# Side-chain replacements in a minibinder against a DPF motif protein

The target is cysteine-rich DPF motif domain-containing protein 1 from Apocrita, possibly a single domain of it.

Target sequence: MTPRSGGTFACSFCSLKEHYDYKGTRPPFARQLVYLEECYVMKDPFSLPSRGEVLVLGGDCSTCGHAVCLGCSIFYTKRFCPKCASSNMHNLPNKLHGKISKLSTKQADF

Starting binder: MNLEEFMRYVATGEYEKARKLFNTFMDSDLKELFAEYGLIFPPENREMHFRQLYFMFAQMLKNQ

Folding the sequences together gives this model.
Amino acid sequence: MTPRSGGTFACSFCSLKEHYDYKGTRPPFARQLVYLEECYVMKDPFSLPSRGEVLVLGGDCSTCGHAVCLGCSIFYTKRFCPKCASSNMHNLPNKLHGKISKLSTKQADF
Amino acid sequence: MNLEEFMRYVATGEYEKARKLFNTFMDSDLKELFAEYGLIFPPENREMHFRQLYFMFAQMLKNQ
């Protein structure tokens, strides 16, 4: 556990690896933002620092705790990695089953 | 909203075309889209949200 908010975000299910400036629900450099869950957040490198603009990288899977980016995850009240979403598919809305299957197929290629 | 066209512009690196198309999307559609990824869409600062969506889709396409 680090005393600072920054570090390296690495998605457990794809090649995304980026520096993050904050992990949590309330980034101090963007006080107008309150997230529904803890997120890995970076300051937007394409914006002026004084504007408090950010990019969200991802979060932790609510089941296994592995870091997962927005594109690899399934969100329904909580964030799930593809593996945990697939294992919990019967508790997730049918509308998400196609996305879960698609992401799980892509993960098999890694 | 035409996400397929947006994704094509991201795939070809046509940033300004993607930005222009994004600015035609309705706030209600964007709010629903961002919620699907567990994100909030405050009504202000559309440019920040454009960069968020562009970054996310660019990474997703890179992983294909």

All structures and outcomes here are computed, and none is measured by experiment.

## 1. L39F/Q59H

Binder loop residue L39 rests against target V56 and L70, while Q59 in helix 4 lies against target L16. The change is predicted to hurt binding badly. Both new rings keep those partners, but binder N45 loses its hydrogen bond to target E53. The rings may fit less well than the more flexible originals, though the contacts hardly explain so large a loss.

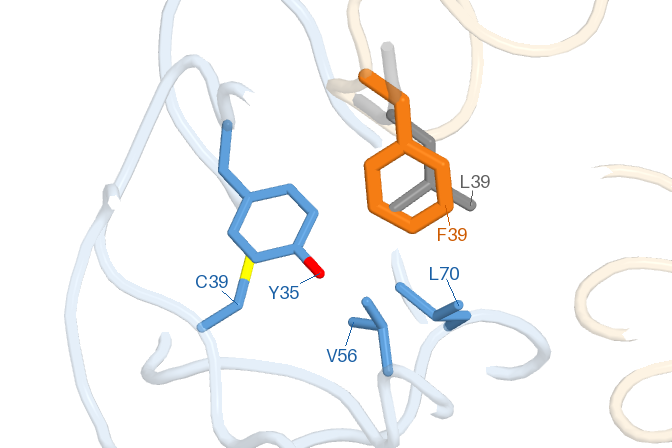
L39F beside target V56 and L70, with the old side chain gray, the new one orange and target residues blue. These views use one predicted model apiece and draw its polar contacts as dashes; the text follows the consensus of the predictions, so the two can differ.

## 2. A35T/Q59I

A35 in helix 3 grazes target F75, and Q59 contacts target L16. The pair gives a better predicted binder and becomes the running best. T35 and I59 keep the same partners, while binder I40 and P42 gain contact with target Y35 and L33. The bond from binder N45 to target E53 disappears here too, so it seems dispensable. Closer loop packing may help, but neither replacement can be credited alone.

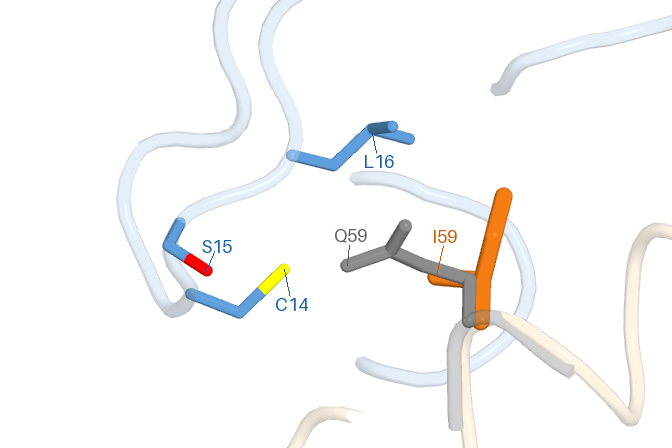
Q59I near target C14, S15 and L16.

## 3. F55W/F57Y

In helix 4, F55 sits against target L55 and L57, whereas F57 has no lasting contact with the target. Modelled engagement is reduced relative to the running best. W55 additionally reaches target M42, and Y57 stays clear. Binder Y37 gains target L70, but binder I40 loses target L33 and Y35, and binder R51 packs less against target D44. The larger indole may disturb neighboring contacts.

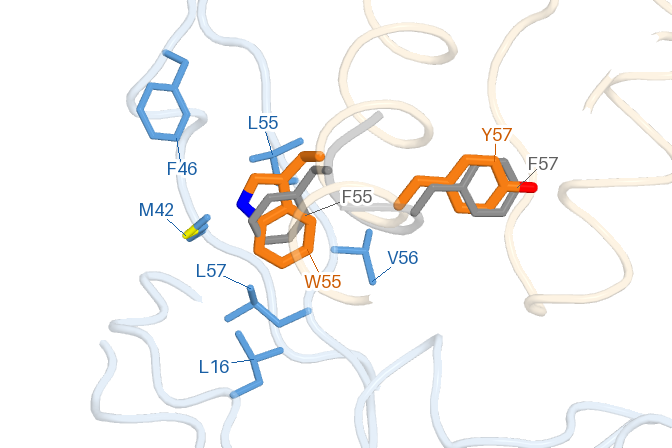
F55W/F57Y, with target M42, L55 and L57 among the residues drawn.

## 4. R51S/F55Y

R51 in helix 4 forms salt bridges with target D44 and E53, and F55 covers target L55 and L57. Predicted binding is worse than that of the running best. S51 hydrogen-bonds to both acids but cannot offset their charge. Y55 trades target L57 for F46. Either could be costly, despite new contacts from binder Y37 and M48.

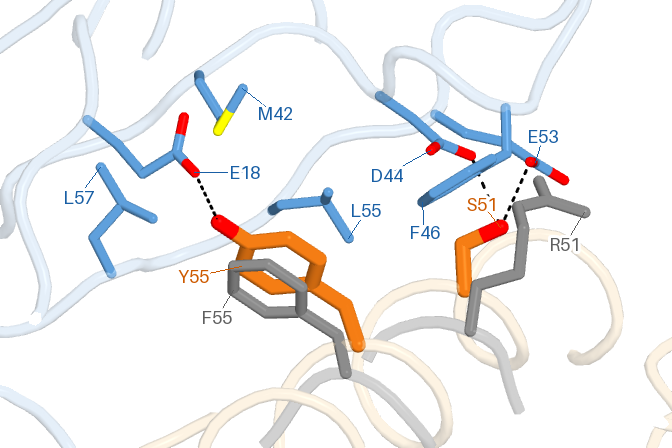
R51S/F55Y near target D44, F46, E53 and L55.

## 5. G38I/M60S

Loop residue G38 brushes target F75 and R79, and M60 in helix 4 lies over target G71. Binding is expected to be much weaker. The variant cannot be placed reliably, so any reason is tentative. Isoleucine may not tolerate a turn that suits glycine, and serine is probably too short to cover target G71.

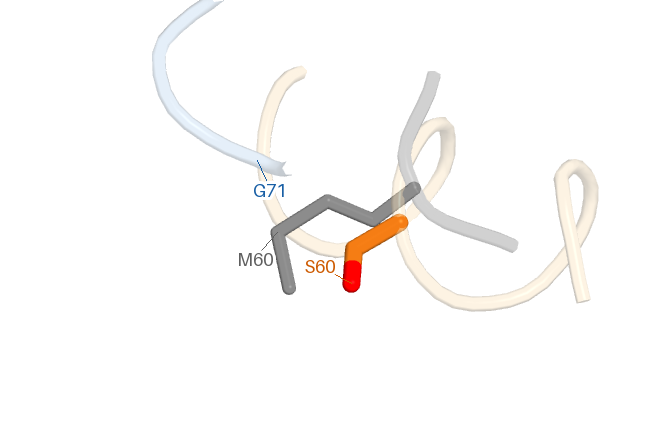
M60S by target G71, with the variant overlaid on the earlier design's pose.

## 6. M7K/P42K

M7 in helix 1 sits away from the interface, and loop residue P42 touches target L33. The change is predicted to help binding, and both lysines join the running best. K7 remains out of contact, while K42 hydrogen-bonds to the backbone of target Q32. That bond plausibly outweighs the packing lost by binder L39 and I40, although K7 could contribute indirectly.

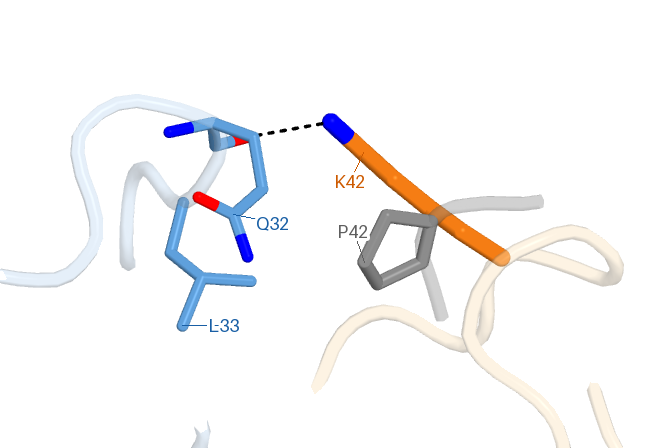
P42K beside target Q32 and L33.

## 7. N45W/N63W

Loop residue N45 skims target Q32 and L33. N63, at the end of helix 4, contacts target C14 and hydrogen-bonds to target S15. The result is a far worse predicted binder, with no trustworthy binding mode. Tryptophan may be too bulky at either site, and it is unlikely to reproduce the short amide's bond to the serine.

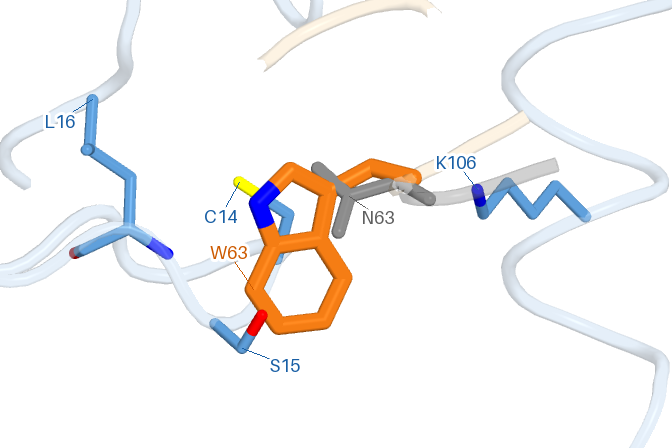
N63W near target C14, S15, L16 and K106, with the variant overlaid on the earlier design's pose.

## 8. F57Y/I59Q

Binder F57 is off the interface, and I59 lies against target L16. Computed engagement improves, making this the running best. Y57 still makes no lasting target contact, and the restored Q59 keeps target L16, so the contacts do not explain the gain. Polar groups may suit these sites if they are partly exposed. The result suggests that isoleucine was not essential in variant 2, and that F55W was the likelier problem in variant 3.

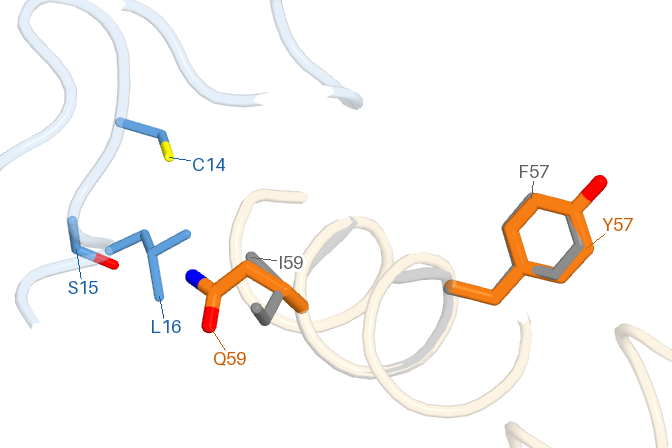
F57Y/I59Q, with target C14, S15 and L16 drawn.

## 9. Y37V/M56W

Y37 in helix 3 and M56 in helix 4 both touch target L70, and Y37 also has a backbone hydrogen bond with target R79. Predicted binding falls far below that of the running best.

The binder shifts position. V37 keeps the old contacts and adds target F110, while W56 leaves target L70 for C69, G71 and F110. Binder K7, L33 and F34 also reach the target's tail. However, binder K42 loses its hydrogen bond, M48 leaves target E53, and M60 leaves target G71. The indole may push the binder off its seat, with the tail offering poor compensation.

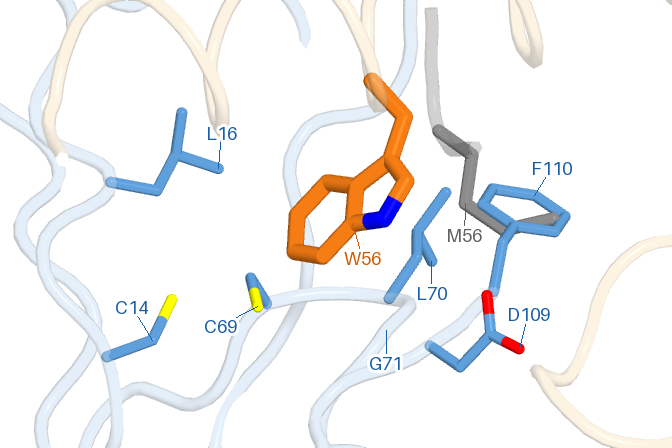
M56W among target C69, L70, G71 and F110.

## 10. K31E/K42P

K31 in helix 3 does not engage the target, while K42 bonds to the backbone of target Q32. Modelled binding is much weaker. E31 stays out of contact, P42 returns to target L33, and binder N45 regains its bond to target E53. Proline cannot donate a hydrogen bond, so this loss fits the reading of variant 6, but the charge reversal at 31 may share the blame.

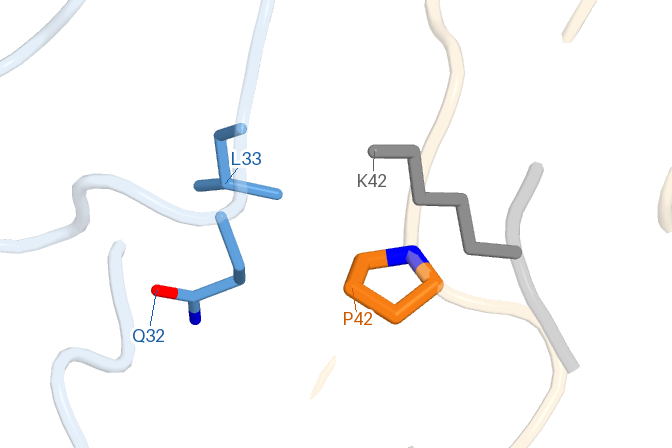
K42P beside target Q32 and L33.

## 11. N45A/R51M

Binder N45 lightly contacts target Q32 and L33, and R51 pairs with target D44 and E53. The change is predicted to hurt binding. A45 loses touch with the target, M51 leans on target F46 and E53, and binder F55 gains target L16. Nonpolar contact seems a poor substitute for the salt bridges.

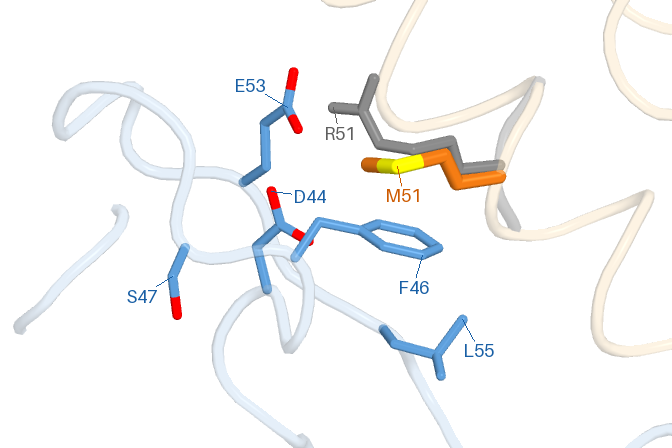
R51M near target D44, F46 and E53.

## 12. M48F/M56L

In helix 4, M48 spans target L33, E53 and V54, while M56 meets target L70. This makes a much worse binder in the model. F48 loses target E53, L56 keeps target L70, and binder F55 gains target M42. These modest differences do not fully explain the drop. Methionine's flexible, unbranched chain may fit where a ring or branch cannot.

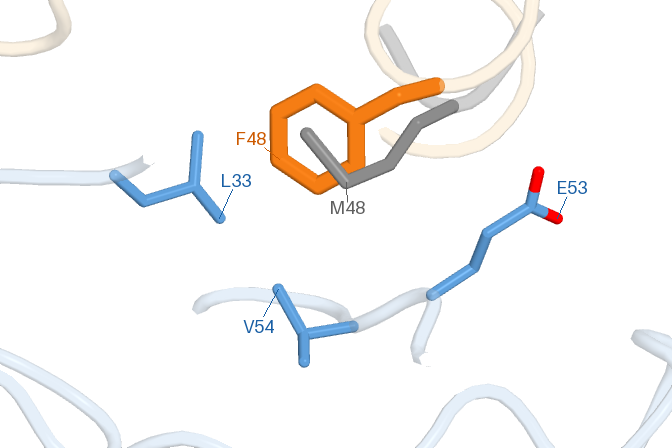
M48F against target L33, E53 and V54.

## 13. E36A/R51M

E36 in helix 3 only grazes target F75, and R51 bridges target D44 and E53. Predicted engagement drops relative to the running best. A36 still grazes target F75, M51 makes only glancing contacts, and binder Y37 leaves target L70. R51M has now fared worse with different partners, which points to the missing charge.

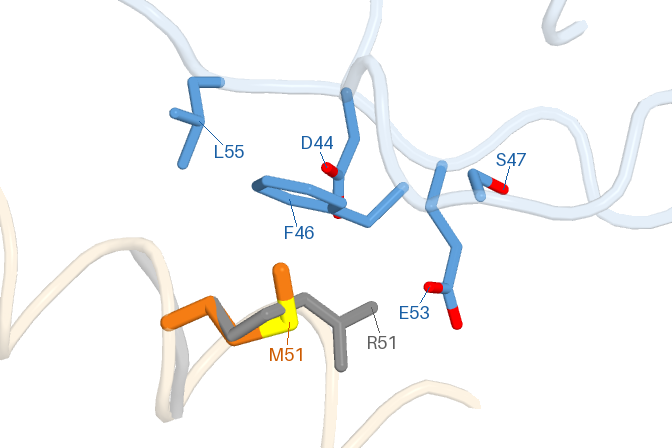
R51M near target D44, E53 and L55.

## 14. E36V/F55M

Binder E36 sits at the edge of target F75, and F55 covers target L55 and L57. Computed binding is worse than that of the running best. V36 merely brushes target F75 and K99, while M55 abandons both leucines for target F46. Together with the tryptophan and tyrosine variants, this suggests that phenylalanine best matches the leucine patch.

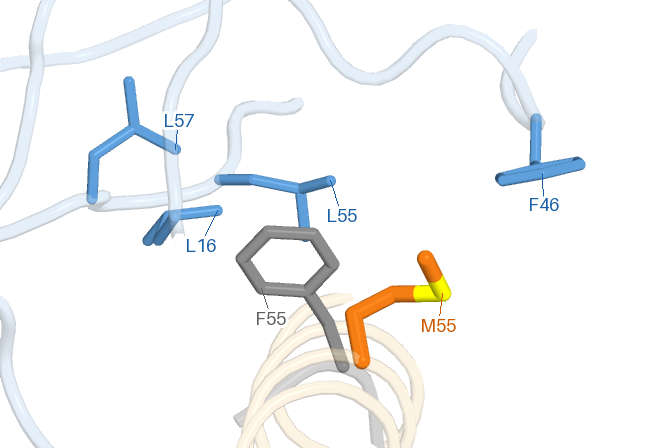
F55M among target L16, F46, L55 and L57.

## 15. I40M/N45T

In the binder's loop, I40 rests on target L36, and N45 skims target Q32 and L33. Binding is predicted to be weaker. M40 only brushes target V34, and T45 only target Q32. Binder L39 gains target Y35, but that apparently does not make up for the isoleucine's lost packing.

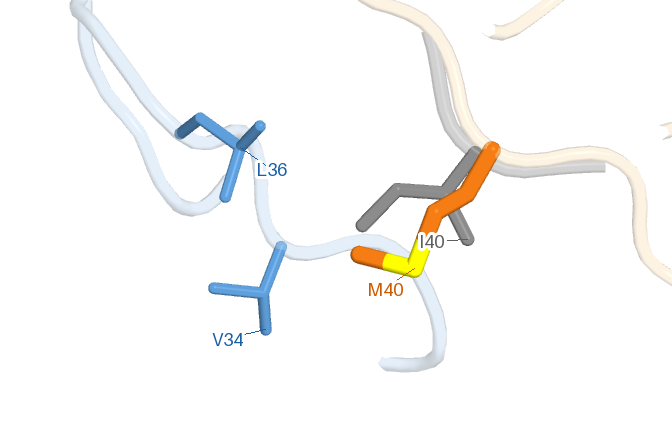
I40M near target V34 and L36.

## 16. R51K/M56Y

Binder R51 pairs with target D44 and E53, and M56 contacts target L70. The change is expected to hurt binding severely. K51 keeps both salt bridges, and Y56 touches target L70 and G71, but binder Y37 and M60 lose those same residues, respectively. As in variant 9, a ring at 56 may crowd its neighbors. Whether lysine alone could stand in for arginine remains open.

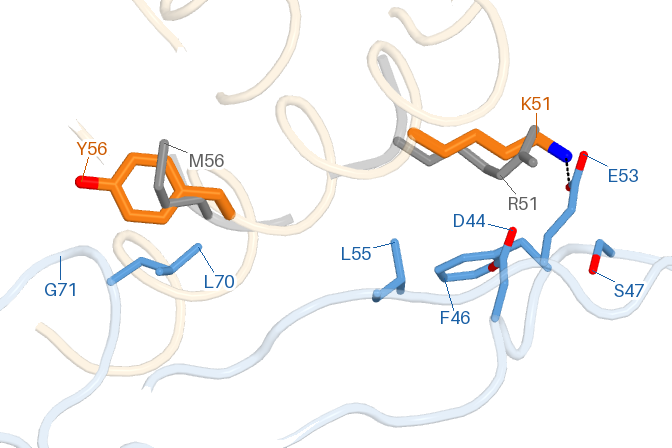
R51K/M56Y with target D44, E53, L70 and G71.

## 17. N45L/Q52R

Binder N45 lies at the fringe of target Q32 and L33. Q52 in helix 4 rests against target L55 and V56 and hydrogen-bonds to the latter's backbone. The prediction is a far worse binder, whose placement is unreliable. Arginine may be too long for that bond and awkward on a nonpolar strand, though L45 could also contribute.

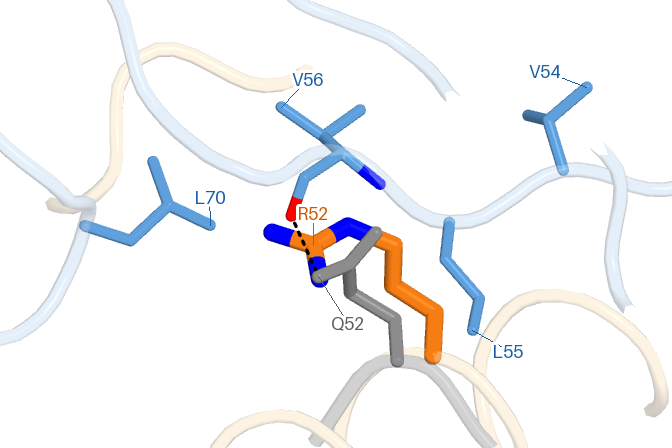
Q52R near target V54, L55, V56 and L70.

## 18. G38V/R51L

Binder G38 lightly touches target L36, F75 and R79, and R51 bridges target D44 and E53. Modelled engagement is greatly reduced, and no dependable arrangement emerges. Leucine cannot form salt bridges, but other uncharged residues at 51 cost less. The echo of variant 5 suggests that a branched side chain at 38 adds to the damage.

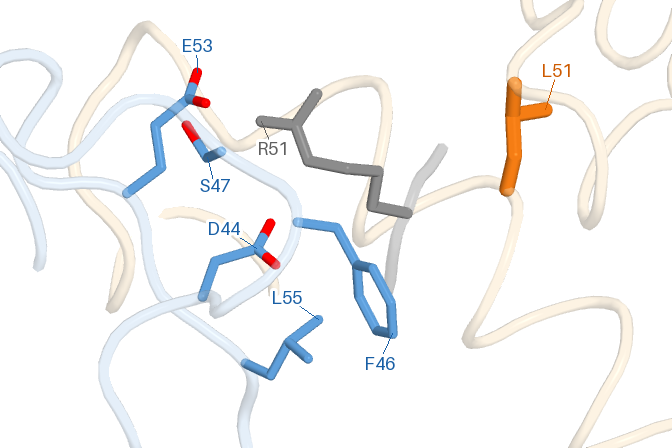
R51L near target D44 and E53, with the variant overlaid on the earlier design's pose.

## What the predictions favor

The best design overall is variant 8, which differs from the start by M7K/A35T/P42K/F57Y. Its predicted binding is far better than the starting design's, and its interface is modelled with confidence.

Final binder: MNLEEFKRYVATGEYEKARKLFNTFMDSDLKELFTEYGLIFKPENREMHFRQLYFMYAQMLKNQ

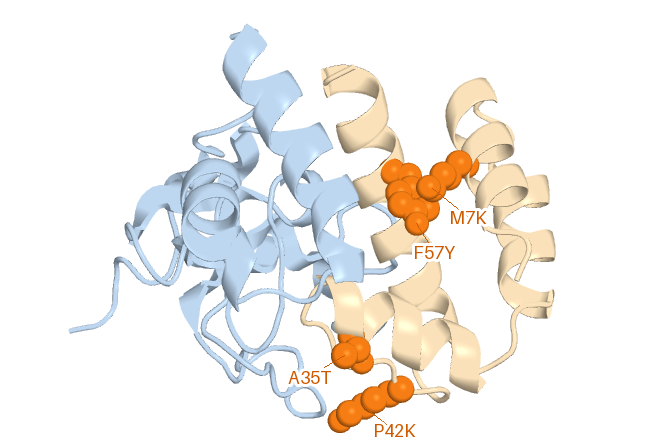
The final complex, with the target pale blue, the binder pale orange and side chains that differ from the start as orange spheres.

Every variant carries paired replacements, so preferences at single positions are inferences. Helix 4 carries most of the interface. The predictions favor a positive charge at binder 51, where arginine meets target D44 and E53, and a glutamine at 52 to bond with the backbone of target V56. They favor F55 on target L55 and L57, and flexible methionines at 48, 56 and 60 against target L33/E53/V54, L70 and G71, respectively. Amides suit the helix end, with binder Q59 on target L16 and N63 bonded to target S15.

Ahead of that helix, the favored design keeps binder Y37, L39 and I40 against target L70, V56 and L36, a glycine at 38, and K42 bonded to the backbone of target Q32.

The predictions argue against removing the charge at binder 51, branching at 38, rings at 48 or 56, and replacing F55, Q52 or M56. Extra contacts are a poor guide when they displace these interactions.